Student: The target is the F5/8 type C domain of mouse lactadherin: CSEPLGLKNNTIPDSQMSASSSYKTWNLRAFGWYPHLGRLDNQGKINAWTAQSNSAKEWLQVDLGTQRQVTGIITQGARDFGHIQYVASYKVAHSDDGVQWTVYEEQGSSKVFQGNLDNNSHKKNIFEKPFMARYVRVLPVSWHNRITLRLELLGC

The starting binder is a nanobody, numbered sequentially: QLQLVESGGGLVQAGGSMRLSCAASGTDIVEAWGWHRQAPGKQRELVAKILDGITDYDDSVKGRFTISRDNTKNTVYLQMNSLKVEDTAVYYCAALLGLLSENLYWGQGTQVTVSS

Here is the predicted structure of the unmutated complex.
């Protein structure tokens, strides 16, 4: 199964999206690039999650509310008035309790997925080994300009 | 090449009013504007900022200063009322061409002097 799990259509509420940090333009709360903005195809001037810093320690987290089968992910970058930002590669981690995390592996090692190459195209990645989890984190590995992300999770 | 030109500064008595303007030359539309000031011997500080009609002010000027913009003229304004001697500073407009940009563009500054 490959159904959207509810980021784009807001079935997953804003309160269930969190991140390691969020960038705020001019340090203003009203101009924050918060995790709940990181929904696939979100529109607007501030339309995506952006991490405070460009570091591999940053993450975006989705709480699915209950354990769900997760079969894939679609990612997207963002444009900021002609400036393009996106996550170019990433790992995925998942958890049942939000405390103990498993990094998704294929062939015995952590899988680094190819992400985006521009600000707006969808990039779909299918998990060879679908997993059951309540919490999913995207762990950026490389990026263009800024760690900036919109996404949808796929599953059942 | 974004260039910012401030105007409207000068000498004013305490309690008076003054309106500053800053126009951007070039073809790029400025998305976020700020007014900063630098008093003698002090660091440059943010006074007011505006994005999409949302404004924010330093506490020292709240209720007395108003930032506004005219997108058709690519211009930002600072209306300064009830001026105090401590408002004396060089006032700089600042512009962001992108909300994630680290590049803040600055004007040349205009002197505002408030006399008692």
């Amino acid at each position: 199964c490959s159904e959207p799990l509810g980021l784009k259509n807001n079935t997953i509420p804003d309160s269930q999206m969190s991140a390691s940090s969020s960038y705020k333009t001019w340090n203003l709360r009203a101009f924050g690039w918060y995790p709940h903005l990181g929904r696939l195809d979100n529109q607007g001037k501030i339309n995506a999650w952006t991490a405070q810093s460009n570091s591999a320690k940053e993450w975006l987290q989705v709480d699915l509310g209950t354990q769900r089968q997760v079969t894939g992910i679609i990612t997207q970058g963002a444009r900021d008035f002609g400036h393009i930002q996106y996550v170019a590669s990433y790992k995925v981690a998942h958890s049942d309790d939000g405390v103990q995390w498993t990094v998704y592996e294929e062939q015995g090692s952590s899988k680094v997925f190819q992400g985006n190459l521009d600000n707006n195209s969808h990039k779909k990645n299918i998990f060879e080994k679908p997993f059951m989890a309540r919490y999913v984190r995207v762990l950026p590995v490389s990026w263009h300009n800024r760690i900036t992300l919109r996404l949808e999770l796929l599953g059942c | 090449q974004l260039q910012l030109v401030e105007s409207g500064g000068g000498l004013v008595q305490a309690g008076g009013s003054m309106r500053l303007s800053c126009a951007a030359s070039g073809t790029d539309i400025v998305e976020a504007w700020g007014w900063h000031r630098q008093a003698p011997g002090k660091q440059r500080e943010l006074v007011a900022k505006i994005l999409d009609g949302i404004t924010d002010y330093d506490d020292s000027v709240k209720g007395r200063f108003t930032i506004s913009r005219d997108n058709t003229k690519n211009t930002v304004y600072l209306q300064m009322n009830s001026l105090k001697v401590e408002d004396t500073a060089v006032y700089y407009c600042a512009a962001l061409l992108g909300l994630l940009s680290e590049n803040l563009y600055w004007g040349q500054g205009t002197q505002v002097t408030v006399s008692s």

Tutor: Every structure and outcome here comes from computation rather than measurement.

Student: The first variant has leucine in place of Ala32, methionine in place of Trp33, phenylalanine in place of Leu96 and valine in place of Glu102. Ala32 and Leu96 rest against target Trp26, which binder Trp33 grazes; Glu102 grazes target Arg146. If built, would it beat the starting baseline?

Tutor: Probably not; it is predicted to fall short. No reliable bound arrangement emerges, so contacts cannot say which change is responsible.

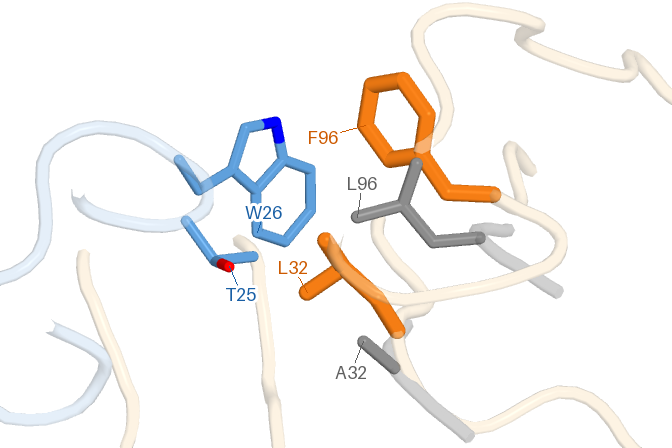
Phenylalanine in place of Leu96 and leucine in place of Ala32 near target Thr25 and Trp26, with old side chains gray, new ones orange and target residues blue. Only one of the repeated predictions is pictured each time, with dashes for its possible hydrogen bonds; a bond that most other predictions lack is treated as absent in the text.

Student: Take phenylalanine in place of Ala32, glutamine in place of Asp52 and arginine in place of Leu99. Ala32 meets target Trp26, Asp52 forms a salt bridge with target Lys45, and Leu99 lies against target Thr25, Lys45, Ile46 and Phe81. Does this variant bind more tightly?

Tutor: No, predicted binding is essentially unchanged, and the baseline stays. Phe32 and Gln52 reach target Phe31, while Arg99 pairs with target Asp80. Position 52 loses its salt bridge, so gains and losses may cancel.

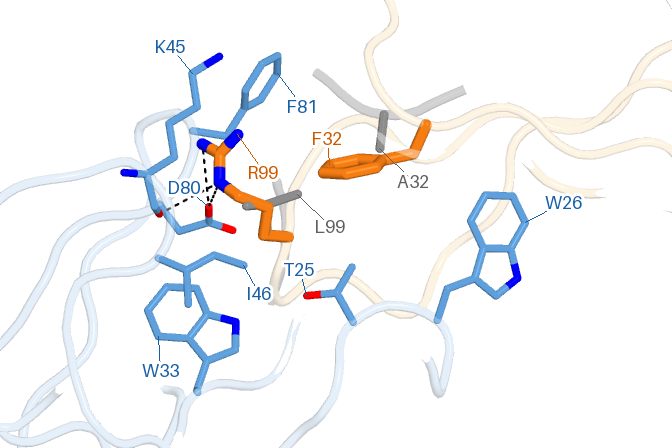
Arginine in place of Leu99 and phenylalanine in place of Ala32, with target Trp26, Lys45 and Asp80.

Student: How would you categorise methionine in place of binder Trp33 alone, where the old ring only brushes target Trp26?

Tutor: Affinity-enhancing, by prediction, and it becomes the baseline. Methionine hardly reaches Trp26 either, but binder Ile29, Leu51 and Asp52 gain contacts with target Phe81, Thr25 and Phe31, respectively. A slimmer side chain may let the surrounding loops settle closer.

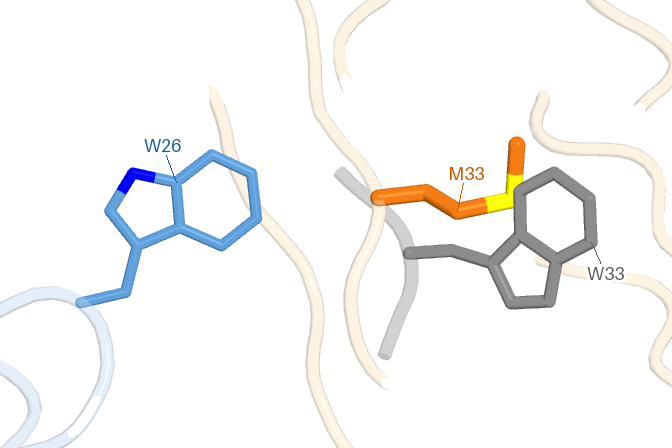
Methionine in place of binder Trp33, beside target Trp26.

Student: What verdict would you give tyrosine in place of Leu99? This CDR3 leucine now touches target Thr25, Trp33, Lys45 and Ile46, with backbone hydrogen bonds to Thr25 and Asp80.

Tutor: Unfavourable; computed binding goes down, so leucine stays. Tyrosine keeps those contacts and adds target Phe31, while binder Ala94 loses target Trp26. The contacts do not clearly explain the drop.

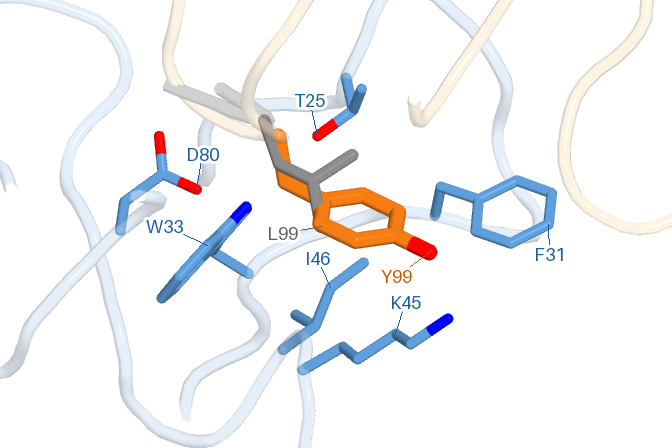
Tyrosine in place of Leu99, among target Thr25, Phe31, Trp33 and Ile46.

Student: Consider proline in place of both Leu96 and Leu99, and glycine in place of Ser101. The leucines meet target Trp26 and the Thr25 patch, respectively; the serine skims target Tyr23 and Asp80. Would this beat the baseline?

Tutor: Probably not; it would fall far short, with no dependable docking predicted. Proline restricts the backbone and lacks an amide hydrogen, while glycine adds flexibility, so together they may disrupt CDR3's shape.

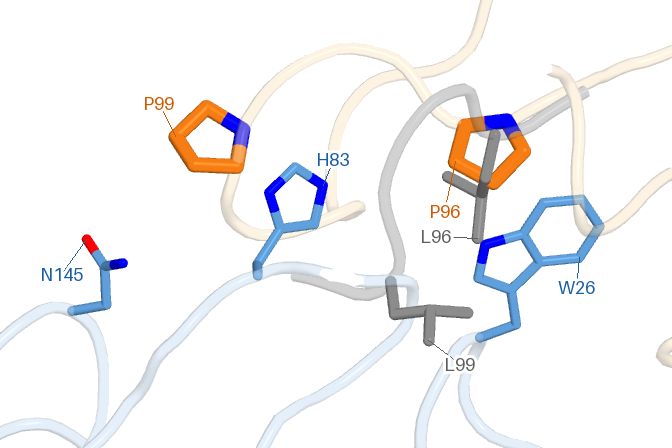
Proline in place of Leu99 and Leu96, with the old binder overlaid on the new pose near target Trp26, His83 and Asn145.

Student: Next come isoleucine in place of Leu51, glutamate in place of Asp56, lysine in place of Leu96 and tyrosine in place of Leu99. On the target, Leu51 touches Thr25, Leu28 and Phe31; Asp56 touches Leu28; Leu96, Trp26; and Leu99, the Thr25 patch. Is binding tighter?

Tutor: No, modelled binding is about the same, so none is kept. Ile51 reaches target Trp26 and Tyr99 adds target Phe31 and Phe81, while Glu56 and Lys96 retain their partners. Losses, including binder Leu100's packing against target Arg146, may offset the gains.

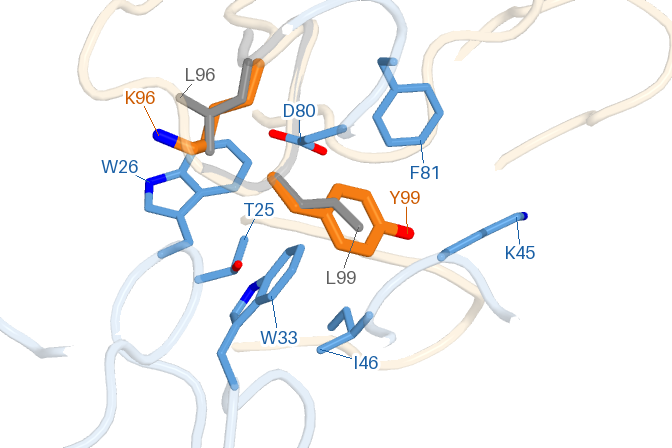
Tyrosine in place of Leu99 and lysine in place of Leu96, with target Thr25, Trp26 and Phe81.

Student: Categorise isoleucine in place of Leu51 and tyrosine in place of Leu99, now with aspartate in place of Glu102. The leucines start with those same contacts, and Glu102 has a salt bridge to target Arg146.

Tutor: Predicted to be affinity-enhancing; all three enter the baseline. Asp102 keeps the bridge and adds a hydrogen bond to target Tyr23. Ile51 again reaches target Trp26, and Tyr99 target Phe31 and Phe81. The shorter acid may fit better, but its contribution is not isolated.

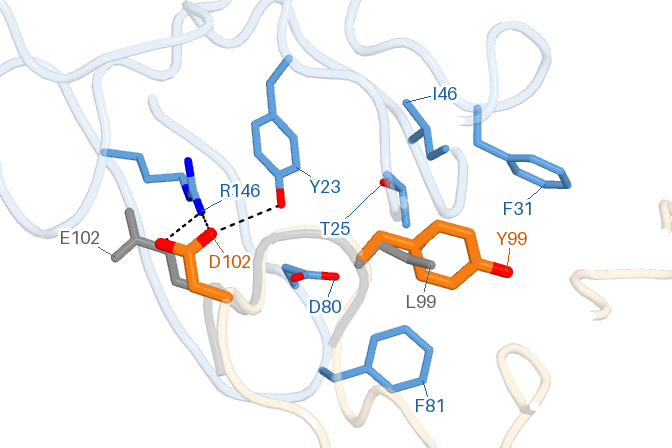
Tyrosine in place of Leu99 and aspartate in place of Glu102, with target Tyr23, Phe81 and Arg146.

Student: What is your verdict on tyrosine in place of Ile29, glutamate in place of Asp52, valine in place of Ile54 and lysine in place of Leu96? Ile29 now has no stable partner, Asp52 and Ile54 touch target Phe31, and Leu96 touches target Trp26.

Tutor: Favourable; expected binding goes up, making this the baseline. All four positions keep their previous contact pattern, and Tyr99 loses target Phe31 and Trp33, so the gain is unexplained. Lysine can lay its chain and positive charge against an aromatic ring, which might suit Trp26.

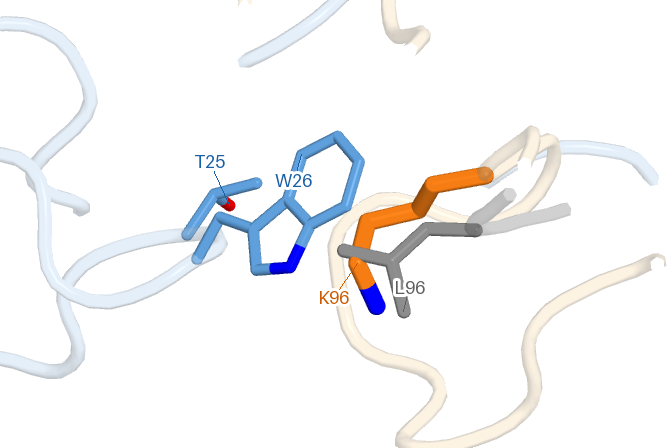
Lysine in place of Leu96, beside target Thr25 and Trp26.

Student: Ile51, in CDR2, contacts target Trp26, Leu28 and Phe31. Would a variant with leucine in place of Ile51 beat the baseline?

Tutor: Probably not; it is predicted to bind less well, so isoleucine stays. Leucine loses Trp26, and binder Asp56 leaves target Leu28. Isoleucine's branching nearer the backbone may fit this hydrophobic patch better.

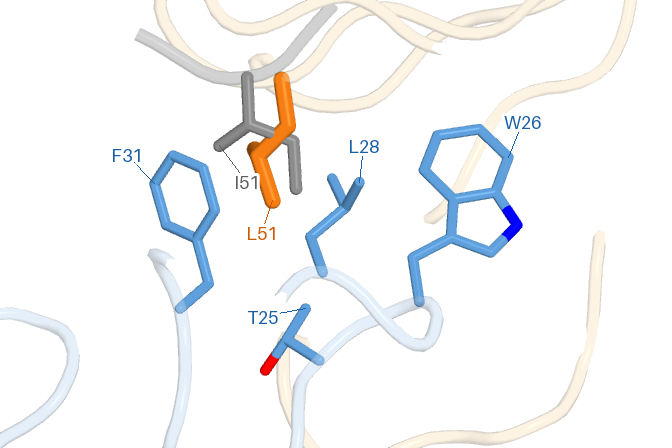
Leucine in place of Ile51, with target Trp26, Leu28 and Phe31.

Student: Suppose we have tyrosine in place of Glu31, leucine in place of Ala32, aspartate in place of Glu52 and leucine in place of Tyr99. On the target, Glu31 pairs with Lys45, Ala32 meets Trp26, Glu52 meets Phe31, and Tyr99 touches Thr25, Lys45 and Ile46. Does it bind more tightly?

Tutor: No; predicted binding is far weaker. Tyr31 trades the salt bridge for a hydrogen bond, though Asp52 now bridges to target Lys45. Leu32 still meets target Trp26, and Leu99 keeps the backbone bonds. These contacts do not account for so large a fall.

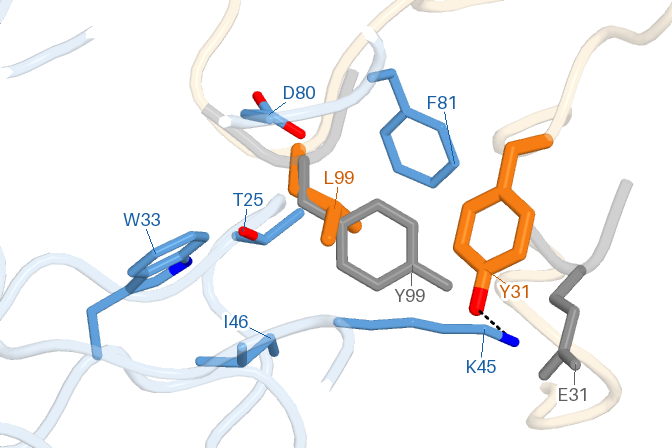
Leucine in place of Tyr99 and tyrosine in place of Glu31, with target Lys45, Asp80 and Phe81.

Student: Categorise tryptophan in place of Asp102, the salt-bridge partner of target Arg146.

Tutor: Strongly affinity-reducing in the prediction, so aspartate stays. Tryptophan leans on Arg146 and hydrogen-bonds to target Asn145, but cannot pair charges. Losing the acid, adding bulk, or both probably explains the cost.

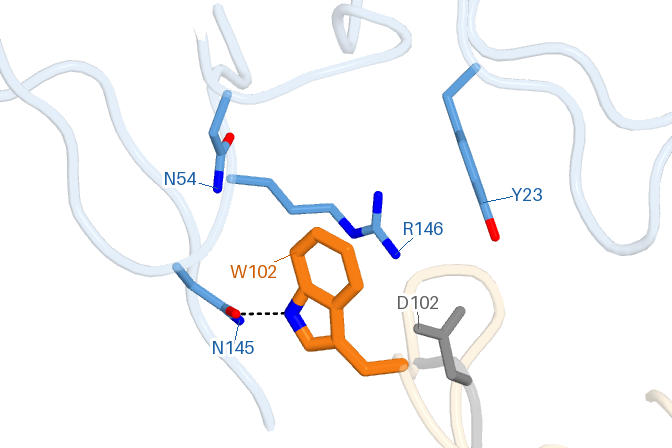
Tryptophan in place of Asp102, near target Tyr23, Asn145 and Arg146.

Student: What verdict goes to asparagine in place of Glu31, proline in place of Ala32, aspartate in place of Glu52 and leucine in place of Tyr99? The old residues again meet target Lys45, Trp26, Phe31 and the Thr25 patch, respectively.

Tutor: Neutral; computed binding is flat, and the baseline holds. Asn31 loses the salt bridge, Asp52 supplies one, and Pro32 touches target Trp26 and Phe81. The variant with Tyr31 and Leu32, predicted to be much weaker, differs only at those two positions, which implicates one or both of those residues.

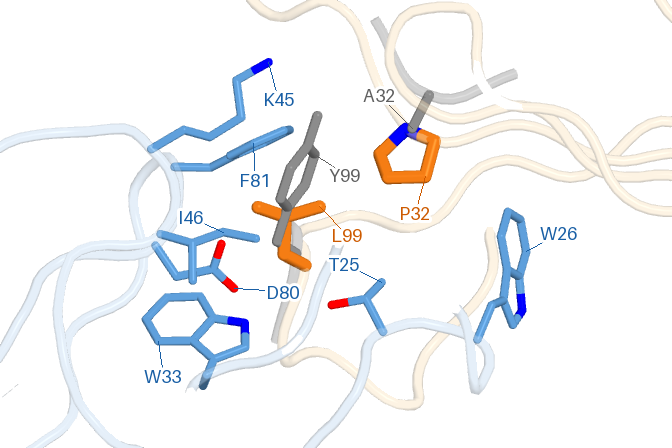
Leucine in place of Tyr99 and proline in place of Ala32, with target Thr25, Trp26 and Phe81.

Student: Binder Leu97 sits against target Phe81. Would methionine in place of Leu97 beat the baseline?

Tutor: Probably not; it is expected to fall short. Methionine only skims the ring, suggesting that branched leucine covers it better.

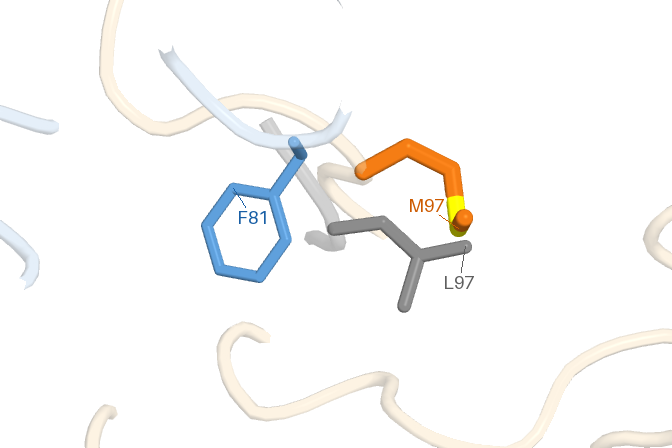
Methionine in place of Leu97, beside target Phe81.

Student: Take valine in place of Glu31, tryptophan in place of Met33, valine in place of Ile51 and histidine in place of Asn103. Glu31 pairs with target Lys45, Met33 grazes target Trp26, Ile51 covers the Trp26 patch, and Asn103 has no lasting contact. Is binding tighter?

Tutor: No, it is predicted to be essentially unchanged. Val31 exchanges the salt bridge for target Phe81, Val51 exchanges target Trp26 for Thr25, and the other two make little or no contact. New aromatic packing by binder Tyr29 and Tyr99 may compensate for the losses.

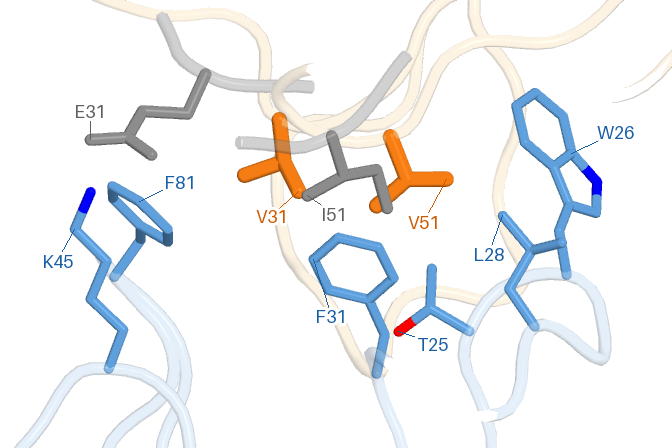
Valine in place of both Ile51 and Glu31, with target Trp26, Leu28, Lys45 and Phe81.

Student: Which design is best overall?

Tutor: The standing baseline, predicted to bind far better than the start. It carries Tyr29, Met33, Ile51, Glu52, Val54, Lys96, Tyr99 and Asp102: QLQLVESGGGLVQAGGSMRLSCAASGTDYVEAMGWHRQAPGKQRELVAKIIEGVTDYDDSVKGRFTISRDNTKNTVYLQMNSLKVEDTAVYYCAAKLGYLSDNLYWGQGTQVTVSS

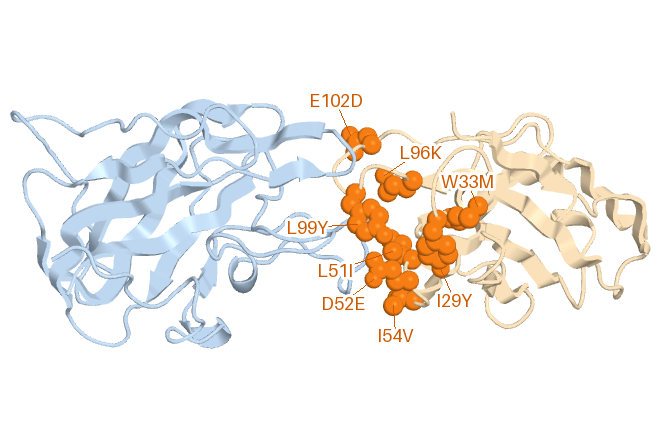
The whole final complex, with the target pale blue, the binder pale orange and side chains that differ from the start as orange spheres.

Student: What does this target want from a binder?

Tutor: The predictions favour a CDR3 held by backbone hydrogen bonds, from position 99 to target Thr25 and Asp80, and from Leu100 to target Asp80 and Arg146. Leu100, never varied, also nestles among target Tyr23, Trp33, Thr50 and Gln85. Nearby, they favour leucine at 97 against target Phe81 and a short acid at 102 facing Arg146. The side chain at 99 depends on context: tyrosine hurts alone, yet belongs to an improved combination.

The target's Trp26, Leu28 and Phe31 invite hydrophobic packing, supplied by binder Ile51 with Ala32, Val54, Leu104 and the chains of Lys49 and Lys96. Methionine at binder position 33 seems to help indirectly, while Glu31's salt bridge appears replaceable.

The predictions argue against tryptophan at 102, methionine at 97 and leucine at 51. They also disfavour prolines at 96 and 99 with glycine at 101, and the combinations containing leucine at 32, though no single change in those groups can be blamed.